# Refining a three-helix minibinder against a DUF2947 domain

The target was a DUF2947 domain-containing protein, and the sequence used may be one domain of it.

Target sequence: MSYIALDNYQRKWIFTHQSMPVPQEDLAQIKPMEPARAAQLWKEQISPQSPDSERFSSSDWPEKPSNWRQSVSWMDEWESDHDSLPEAILTAIDWQDDVTIYFCYEKYNIIETKWSVFKKHWKNFLFYDDGPILIGRRRSEALWFDSKGQVKIGHRS

The binder was a minibinder of 88 residues that used its first and third helices to hold the target.

Starting design: MFELTKAQKIKVLYETWKLYKKYVNDPDKFAEGFVELYEELVEELTKELEDEKDIEDITAQIYEIMLDLLKILVEENPRFLKVLEKFQ

Backbone model:
């Protein structure tokens, strides 16, 4: 597995900033991918032709409306004093804590972590909110966040 | 020392980050917006406070967070160095 050391990850500040620091034990589980590795995963699991969610075509699985069951606000919970993900997400996605997830900002920028780490620190990840897609390793469920504060909950195909 | 809550710190950081995204290619407009945002955040986050020392503590913390993010952003976008120099 090819990863960028977190110290060299351009967006590390979202995890290390003193206003919202991620504890070291969880920080060690946040593994940004080398761009070539990210691109391979993106091509295989998100889109073979589009580099980001703004450029998806009708042939990309995220653009198929039947894949998405719900759209709920993530921003309301993000702005609240509660640290938990929106309940609709927790109800729809019943993964064990040790499930590996991929948080895909775009083709060349994907973070690998554990579901437990994302559940605790999801607010940090969403400082960059322009269309990230979350998928689980060998799982069918998917989340698609947008900058208008909505998250689609569904399944990849 | 009277402190911002965790949620308030995150709000200050997030609003400054949104301002940067809006004006990533226009440091002069970012600088104008930075002052305006600072004043708005101070008013919003101190409106329930009556003690002058508490207001001063919160005001300083708001500015510190905003400036700290700007220092981080200059590392990635050197065009913003002139903004940092204006506000240090």
């Amino acid at each position: 597995m090819s990863y960028i050391a977190l110290d060299n990850y351009q967006r590390k500040w979202i995890f290390t900033h003193q206003s919202m620091p991620v504890p070291q034990e969880d920080l060690a589980q946040i593994k940004p991918m080398e761009p070539a590795r990210a691109a391979q995963l993106w091509k295989e699991q998100i889109s073979p032709q589009s580099p980001d969610s703004e450029r998806f075509s009708s042939s990309d699985w995220p653009e198929k409306p039947s894949n998405w069951r719900q759209s709920v606000s993530w921003m309301d919970e993000w702005e609240s004093d509660h640290d938990s993900l929106p309940e609709a997400i927790l109800t729809a996605i019943d993964w064990q804590d040790d499930v590996t997830i991929y948080f895909c900002y775009e083709k060349y920028n994907i973070i690998e972590t554990k579901w437990s780490v994302f559940k605790k620190h999801w607010k940090n990840f969403l400082f960059y909110d322009d269309g990230p897609i979350l998928i689980g390793r060998r799982r069918s469920e998917a989340l698609w966040f947008d900058s208008k504060g909505q998250v689609k909950i569904g399944h990849r195909s | 020392m009277f402190e911002l809550t965790k949620a308030q710190k995150i709000k200050v950081l997030y609003e400054t980050w949104k301002l940067y995204k809006k004006y990533v290619n226009d440091p002069d407009k970012f600088a104008e917006g930075f002052v305006e945002l600072y004043e708005e955040l101070v008013e919003e986050l101190t409106k329930e406070l009556e003690d002058e020392k508490d207001i001063e503590d919160i005001t300083a913390q708001i500015y510190e967070i905003m400036l700290d993010l700007l220092k981080i952003l200059v590392e990635e976008n050197p065009r913003f160095l002139k903004v940092l120099e204006k506000f240090q």

Every structure and every binding outcome described here was calculated, and none was tested at the bench.

The starting design sat on a patch of the target with an apolar, aromatic center and a polar, largely acidic rim. Helix 1 of the binder did most of the work. Its Ile10, Leu13, Tyr14 and Trp17 covered the target's Trp13, Met20, Met75, Trp78 and Phe127, with Leu13 also touching His17. Around them, binder Lys6 and Lys21 formed salt bridges with target Asp83 and Asp129, Ala7 rested against Asp81, and Lys9 lay against Ser19. Helix 3 added a second, thinner strip: Leu69 and Ile72 against target Trp13, Asp68 hydrogen-bonded to Gln18, and Glu76 beside Gln10.

Each mutant below was built on the parent, meaning the best design up to that point.

## Glu76Thr

The first substitution replaced Glu76, near the end of the binder's helix 3, with threonine. Predicted binding was essentially unchanged, and the parent stayed as it was. Glu76 had lain against target Gln10, while the shorter Thr76 made no lasting contact with the target. The likely reading is that this edge contact contributed little.

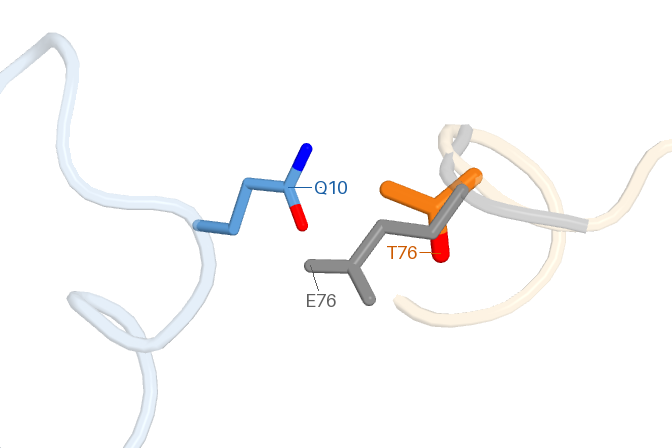
Glu76Thr beside target Gln10, with the old side chain in gray, the new one in orange and the target's residue in blue. Throughout, dashed lines are the polar contacts of just the one model drawn; the text counts only contacts that most of the models share.

## Lys9Thr and Leu13Tyr

This mutant carried two substitutions on helix 1: Lys9 to threonine at the rim and Leu13 to tyrosine in the apolar center. Predicted binding was strongly reduced, so neither was kept. Thr9 still touched target Ser19. Leu13 had packed against Trp13, His17, Met20 and Phe127, whereas Tyr13 reached only His17 and Ser19. Binder Ile10 also lost Phe127, and Asp68 lost its hydrogen bond to Gln18. Tyrosine's bulk and hydroxyl group probably suited this apolar spot poorly, although the pair was not tested separately.

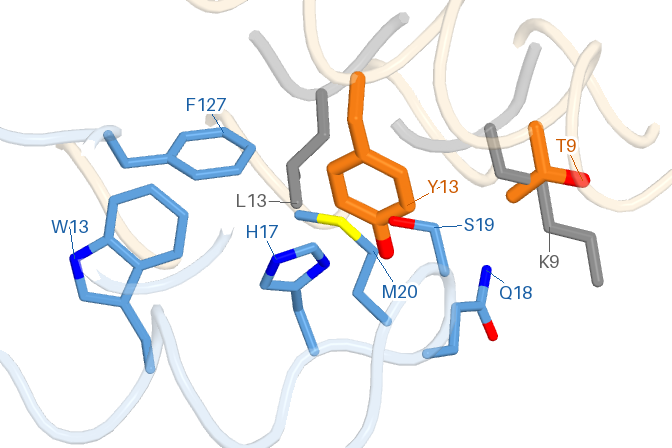
Lys9Thr and Leu13Tyr near target Trp13, His17, Gln18, Ser19, Met20 and Phe127.

## Leu13Phe

Here Leu13 alone became phenylalanine, which is apolar like leucine but larger and aromatic. Predicted binding was reduced, and the parent was retained. Phe13 kept all four of leucine's target neighbors and added Ser19, so contact at the position itself was not lacking. Elsewhere, binder Trp17 lost its packing on Phe127, and Asp68 exchanged its hydrogen bond to Gln18 for packing on His17. Perhaps the larger ring was accommodated only at the expense of its surroundings.

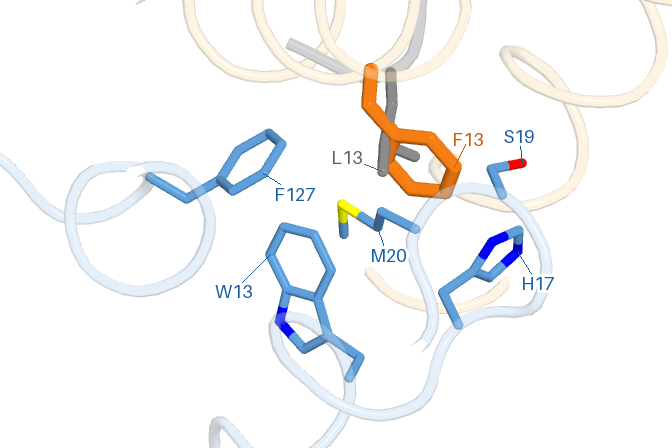
Leu13Phe among target Trp13, His17, Ser19, Met20 and Phe127.

## Glu64Ser

Glu64, at the edge of the interface on helix 3, was replaced by serine. Predicted binding was unchanged, and the substitution was not carried forward. Both side chains made only marginal contact with target Gln18, which fits the flat result. Binder Tyr14 lost its hydrogen bond to Asp129 in this mutant, with no apparent penalty.

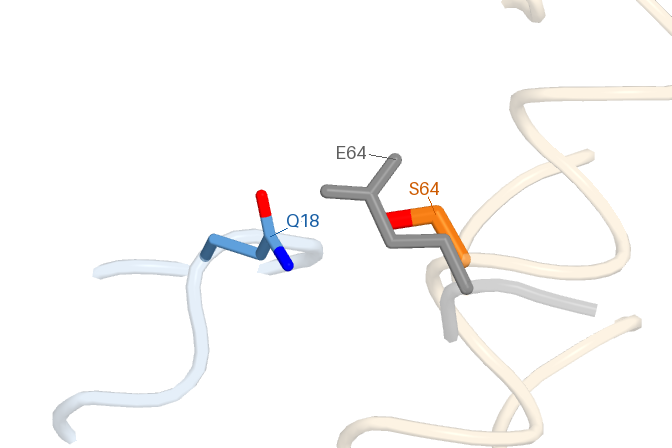
Glu64Ser near target Gln18.

## Ala7Leu and Ile10Leu

Two helix 1 residues became leucine together: the small Ala7 by the acidic rim and Ile10 over the apolar center. Predicted binding was again about level with the parent, which was left as it was. Leu7 kept alanine's contact with target Asp81 and added Ser80. Leu10 touched the same three residues as isoleucine had: Met20, Trp78 and Phe127. Leucine and isoleucine are similar in size and polarity, which may be why the exchange at position 10 made so little difference.

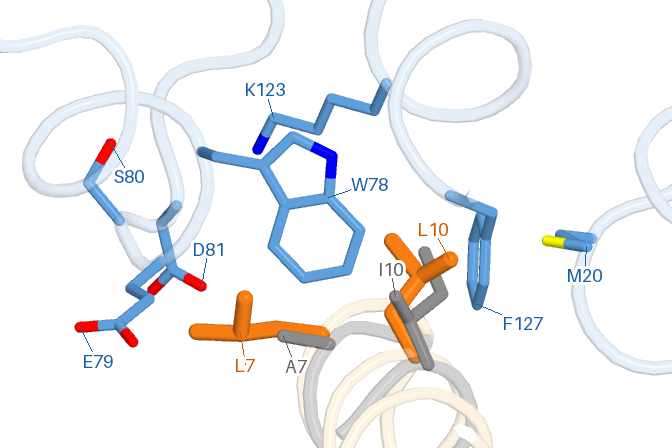
Ala7Leu and Ile10Leu near target Met20, Trp78, Glu79, Ser80, Asp81, Lys123 and Phe127.

## Leu13Asn

Leu13 was next replaced by asparagine, a smaller and polar residue. Predicted binding was reduced, and the parent kept its leucine. Asn13 formed a hydrogen bond to target Ser19 but held only Phe127 of leucine's four packing partners. Several contacts appeared elsewhere, including one between binder Thr5 and Asp81, while Asp68 lost its bond to Gln18. A polar side chain probably could not replace the apolar contact lost here.

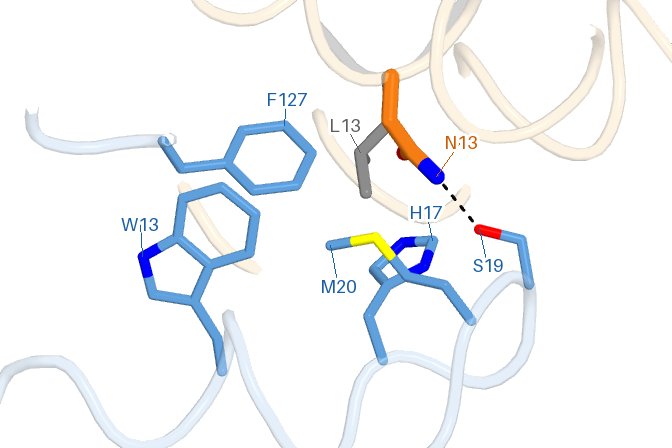
Leu13Asn among target Trp13, His17, Ser19, Met20 and Phe127.

## Ile10Met and Ile72Asp

This mutant paired Ile10 to methionine, in the center of helix 1, with Ile72 to aspartate, on helix 3 beside target Trp13. Predicted binding was improved, and both substitutions were carried into the new parent. Met10 kept Met20, Trp78 and Phe127 and also reached Lys123, as a longer, flexible apolar side chain plausibly could. Asp72 still lay against Trp13. Around them, binder Glu64 packed on Gln18, Asp68 packed on His17, and the backbone of Ile65 hydrogen-bonded to His17. The share owed to each substitution could not be separated.

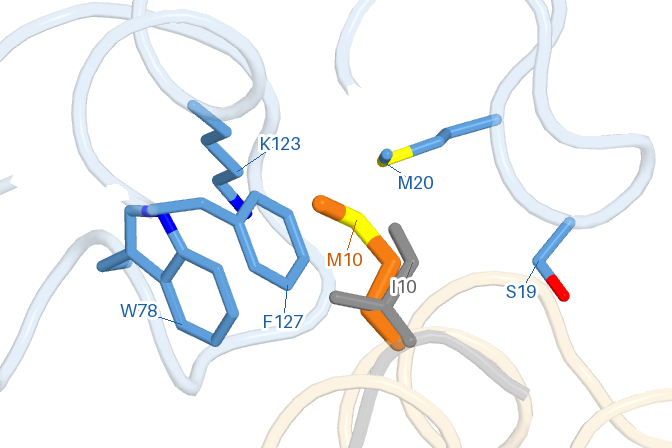
Ile10Met near target Ser19, Met20, Trp78, Lys123 and Phe127.

## Leu13Lys and Trp17Leu

Two central helix 1 residues changed at once, Leu13 to lysine and Trp17 to leucine. Predicted binding was strongly reduced, and the parent remained. Lys13 lost target Trp13 and Met20, keeping His17 and Phe127 and adding Ser19. Leu17 still packed on Trp13, Phe127 and Tyr128 but could not make the hydrogen bond that tryptophan's side chain had made to the backbone of Phe127. A charge in the apolar center was probably unfavorable, though the loss of tryptophan may have mattered as much.

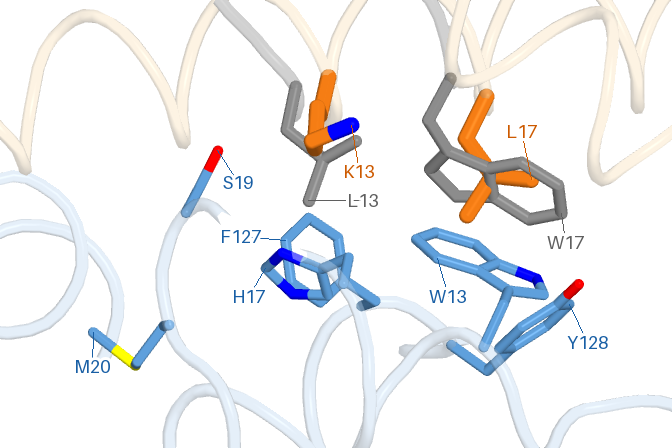
Leu13Lys and Trp17Leu near target Trp13, His17, Ser19, Met20, Phe127 and Tyr128.

## Leu13Ile

Leu13 was now exchanged for isoleucine, which has the same size and apolar character but a different branching pattern. Predicted binding was improved, and Ile13 joined the parent. It packed on the same target residues as leucine: Trp13, His17, Met20 and Phe127. Nearby, binder Leu69 gained His17 and Glu64 let go of Gln18. The contacts were too alike to explain the gain.

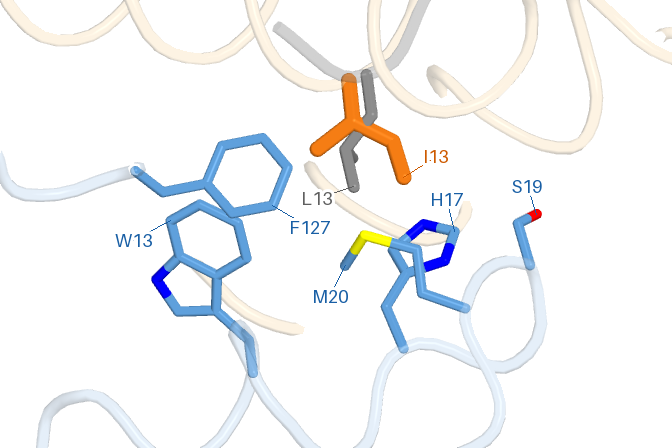
Leu13Ile among target Trp13, His17, Ser19, Met20 and Phe127.

## Met10Val and Lys21Asn

In this mutant Met10 became valine and Lys21, at the far end of the helix 1 contact strip, became asparagine. Predicted binding was strongly reduced, and neither substitution was kept. Val10 still met target Met20 and Trp78 but lost Lys123 and Phe127, consistent with its shorter side chain. Lys21 had only grazed Asp129 and Asp130 in this parent, and Asn21 made no lasting contact. Ile13 also lost Met20, and Trp17 lost its hydrogen bond to the backbone of Phe127. Shortening position 10 was the more visible change, but the two were not tested apart.

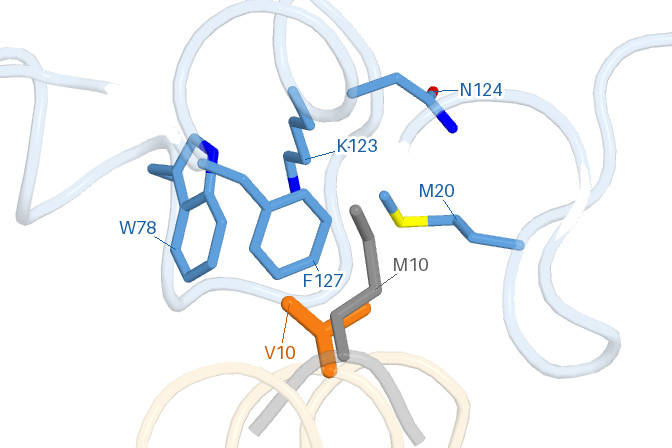
Met10Val near target Met20, Trp78, Lys123, Asn124 and Phe127.

## Leu69Thr and Leu73Glu

Two helix 3 leucines near target Trp13 were made polar, Leu69 to threonine and Leu73 to glutamate. Predicted binding was reduced, and the parent kept both leucines. Leu69 had packed on Trp13 and His17, with a backbone hydrogen bond to His17; Thr69 kept only a hydrogen bond to His17. Leu73 had merely brushed Trp13, and Glu73 made no lasting contact. Removing apolar surface beside an aromatic residue was the probable cost, shared in unknown proportion.

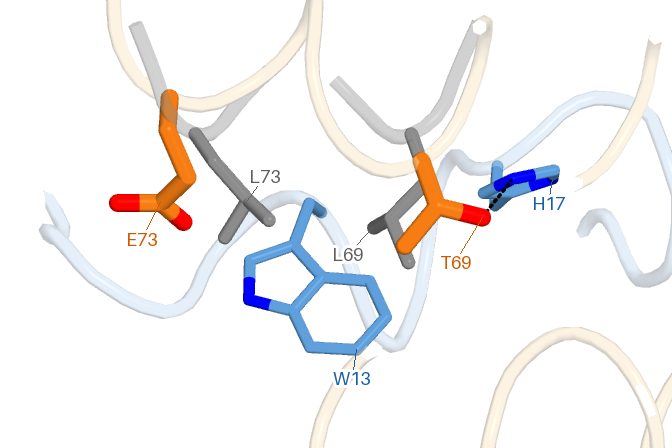
Leu69Thr and Leu73Glu near target Trp13 and His17.

## Ala60Ser

Ala60, on helix 3 but away from the target, became serine. Predicted binding was unchanged, and alanine stayed in the parent. Neither residue made a lasting contact with the target, so a small change in size and polarity there had little to act on.

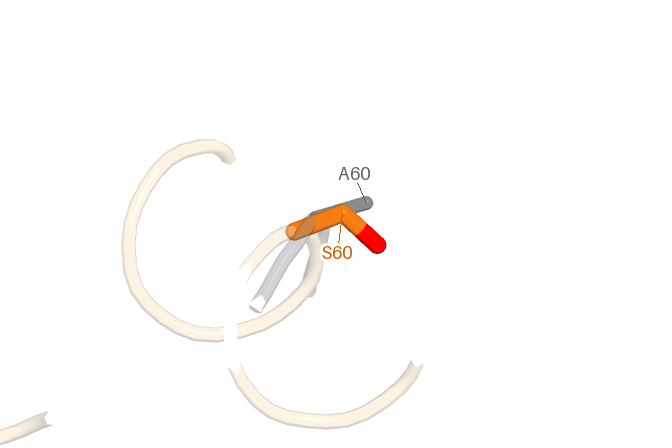
Ala60Ser on helix 3 of the binder, with no target residue close enough to be drawn.

## Met10Thr and Asp68Ala

One substitution fell on each contact helix: Met10 to threonine and Asp68 to alanine. Predicted binding was strongly reduced, and the parent was unaltered. Thr10 kept target Met20 and Trp78 but lost Lys123 and Phe127, the same pair lost with valine. Ala68 gave up packing on His17 and a hydrogen bond to Gln18. The salt bridge between binder Glu75 and target Lys12 disappeared too. Threonine is both shorter and more polar than methionine, which probably hurt, but Asp68Ala may have contributed.

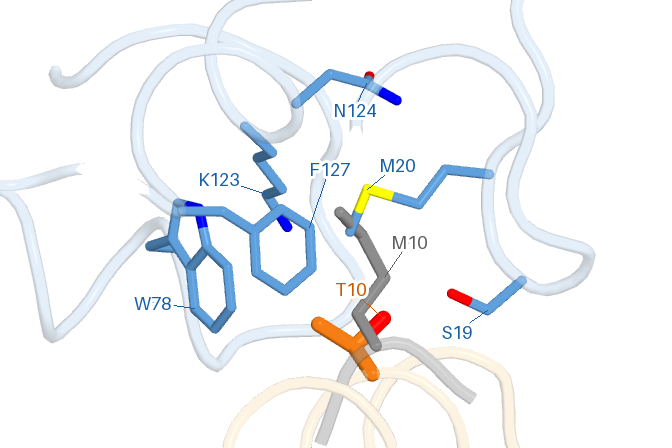
Met10Thr near target Ser19, Met20, Trp78, Lys123, Asn124 and Phe127.

## Lys6Tyr and Tyr14Ile

On helix 1, Lys6 at the acidic rim became tyrosine, and Tyr14 in the aromatic cluster became isoleucine. Predicted binding was strongly reduced, and both originals were retained. Tyr6 packed on target Met20 in place of lysine's salt bridge with Asp83. Ile14 kept Trp78 and Phe127 but lost Met75. Binder Met10 also lost Trp78, and Ile13 lost Trp13. Giving up a positive charge opposite an acidic residue and an aromatic ring amid apolar ones were both plausible causes.

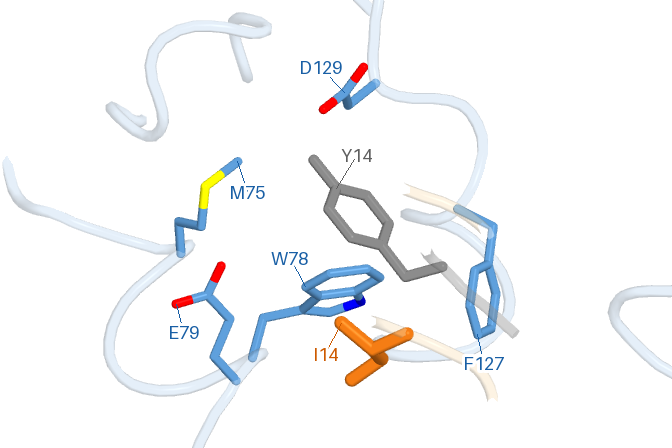
Tyr14Ile near target Met75, Trp78, Glu79, Phe127 and Asp129.

## Met10Ile and Asp72Ile

This mutant returned positions 10 and 72 to the isoleucines of the starting design, now alongside Ile13. Predicted binding was strongly reduced, and Met10 and Asp72 stayed. Ile10 lost target Lys123 but kept Met20, Trp78 and Phe127, and Ile72 packed on Trp13 just as aspartate had. Binder Ile65, Asp68 and Leu69 all lost contacts with His17. The direct contacts did not account for so large a drop, nor did they show which reversal mattered.

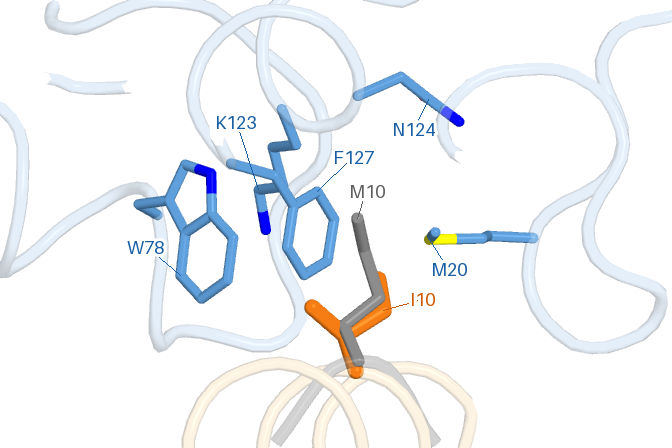
Met10Ile near target Met20, Trp78, Lys123, Asn124 and Phe127.

## Tyr20Phe and Asp68Gln

Here Tyr20, on helix 1 but out of the target's reach, became phenylalanine, and Asp68 on helix 3 became glutamine. Predicted binding was improved, and both substitutions entered the parent. Gln68 kept the packing on target His17 but not aspartate's hydrogen bond to Gln18. Binder Ile65 gained packing on His17, while position 20 touched nothing on the target before or after. These contacts did not settle where the gain came from.

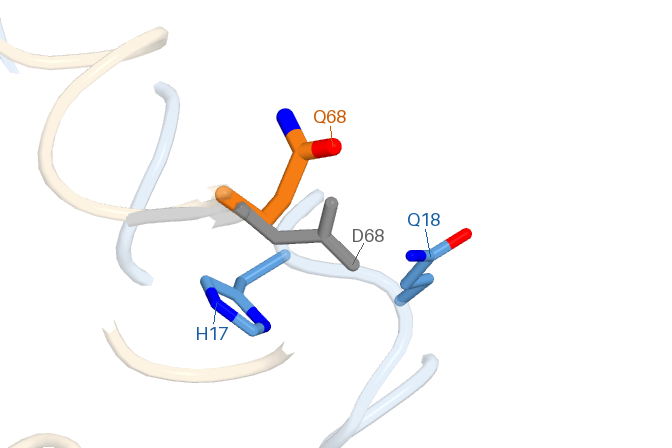
Asp68Gln near target His17 and Gln18.

## Ala7Ser and Tyr14Ile

Ala7 became serine at the acidic rim, together with a second test of isoleucine at position 14. Predicted binding was strongly reduced, and neither was adopted. Ser7 formed a hydrogen bond to target Asp81, where alanine had only packed. Ile14 kept both of tyrosine's partners, Trp78 and Phe127, yet binder Met10 lost those same two residues and Ile13 lost Trp13. Losing the aromatic ring may have unsettled its neighbors, but the contacts of residue 14 alone did not show why.

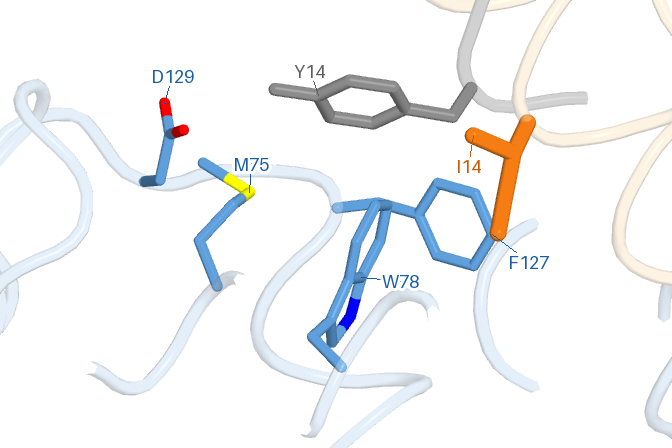
Tyr14Ile near target Met75, Trp78, Phe127 and Asp129.

## The final design

The best design was therefore the parent from the Tyr20Phe and Asp68Gln step. It differed from the start by Ile10Met, Leu13Ile, Tyr20Phe, Asp68Gln and Ile72Asp, and its predicted binding was far better.

Final design: MFELTKAQKMKVIYETWKLFKKYVNDPDKFAEGFVELYEELVEELTKELEDEKDIEDITAQIYEIMLQLLKDLVEENPRFLKVLEKFQ

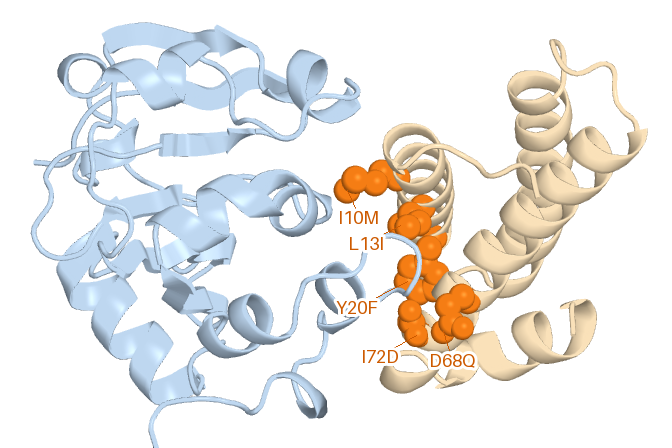
The whole final complex, with the target in pale blue, the binder in pale orange and the side chains that differ from the start as orange spheres.

## What this target wants from a binder

The predictions favored an apolar helix 1 laid over target Trp13, Met20, Trp78 and Phe127. Position 13 was the clearest case: isoleucine did best and leucine next, while phenylalanine and asparagine each lowered predicted binding on their own. Tyrosine and lysine also appeared in poor mutants, though with partners. The lesson was a mid-sized, branched apolar side chain, with no added bulk, polarity or charge.

At position 10, the predictions favored methionine. Valine and threonine, both shorter, came with large losses, and so did a return to isoleucine, but each had a partner substitution. Tyrosine at position 14 looked worth keeping, since isoleucine accompanied a large loss twice with different partners. Trp17 also seemed worth keeping, on the weaker evidence of one double mutant.

On helix 3, Leu69 and Leu73 were better left apolar beside Trp13 and His17, though they were tested only together. Asp72 and Gln68 belonged to improved designs, but neither was isolated. Aspartate's hydrogen bond to Gln18 was evidently dispensable, because the final design lacked it.

At the rim, a lysine at position 6 suited target Asp83, and its replacement came with a large loss, again in a pair. Positions 60, 64 and 76 tolerated the single changes tried, so they offered little leverage. The predictions therefore favored protecting the apolar center first, avoiding polar or shortened side chains there, and testing the unresolved pairs one substitution at a time.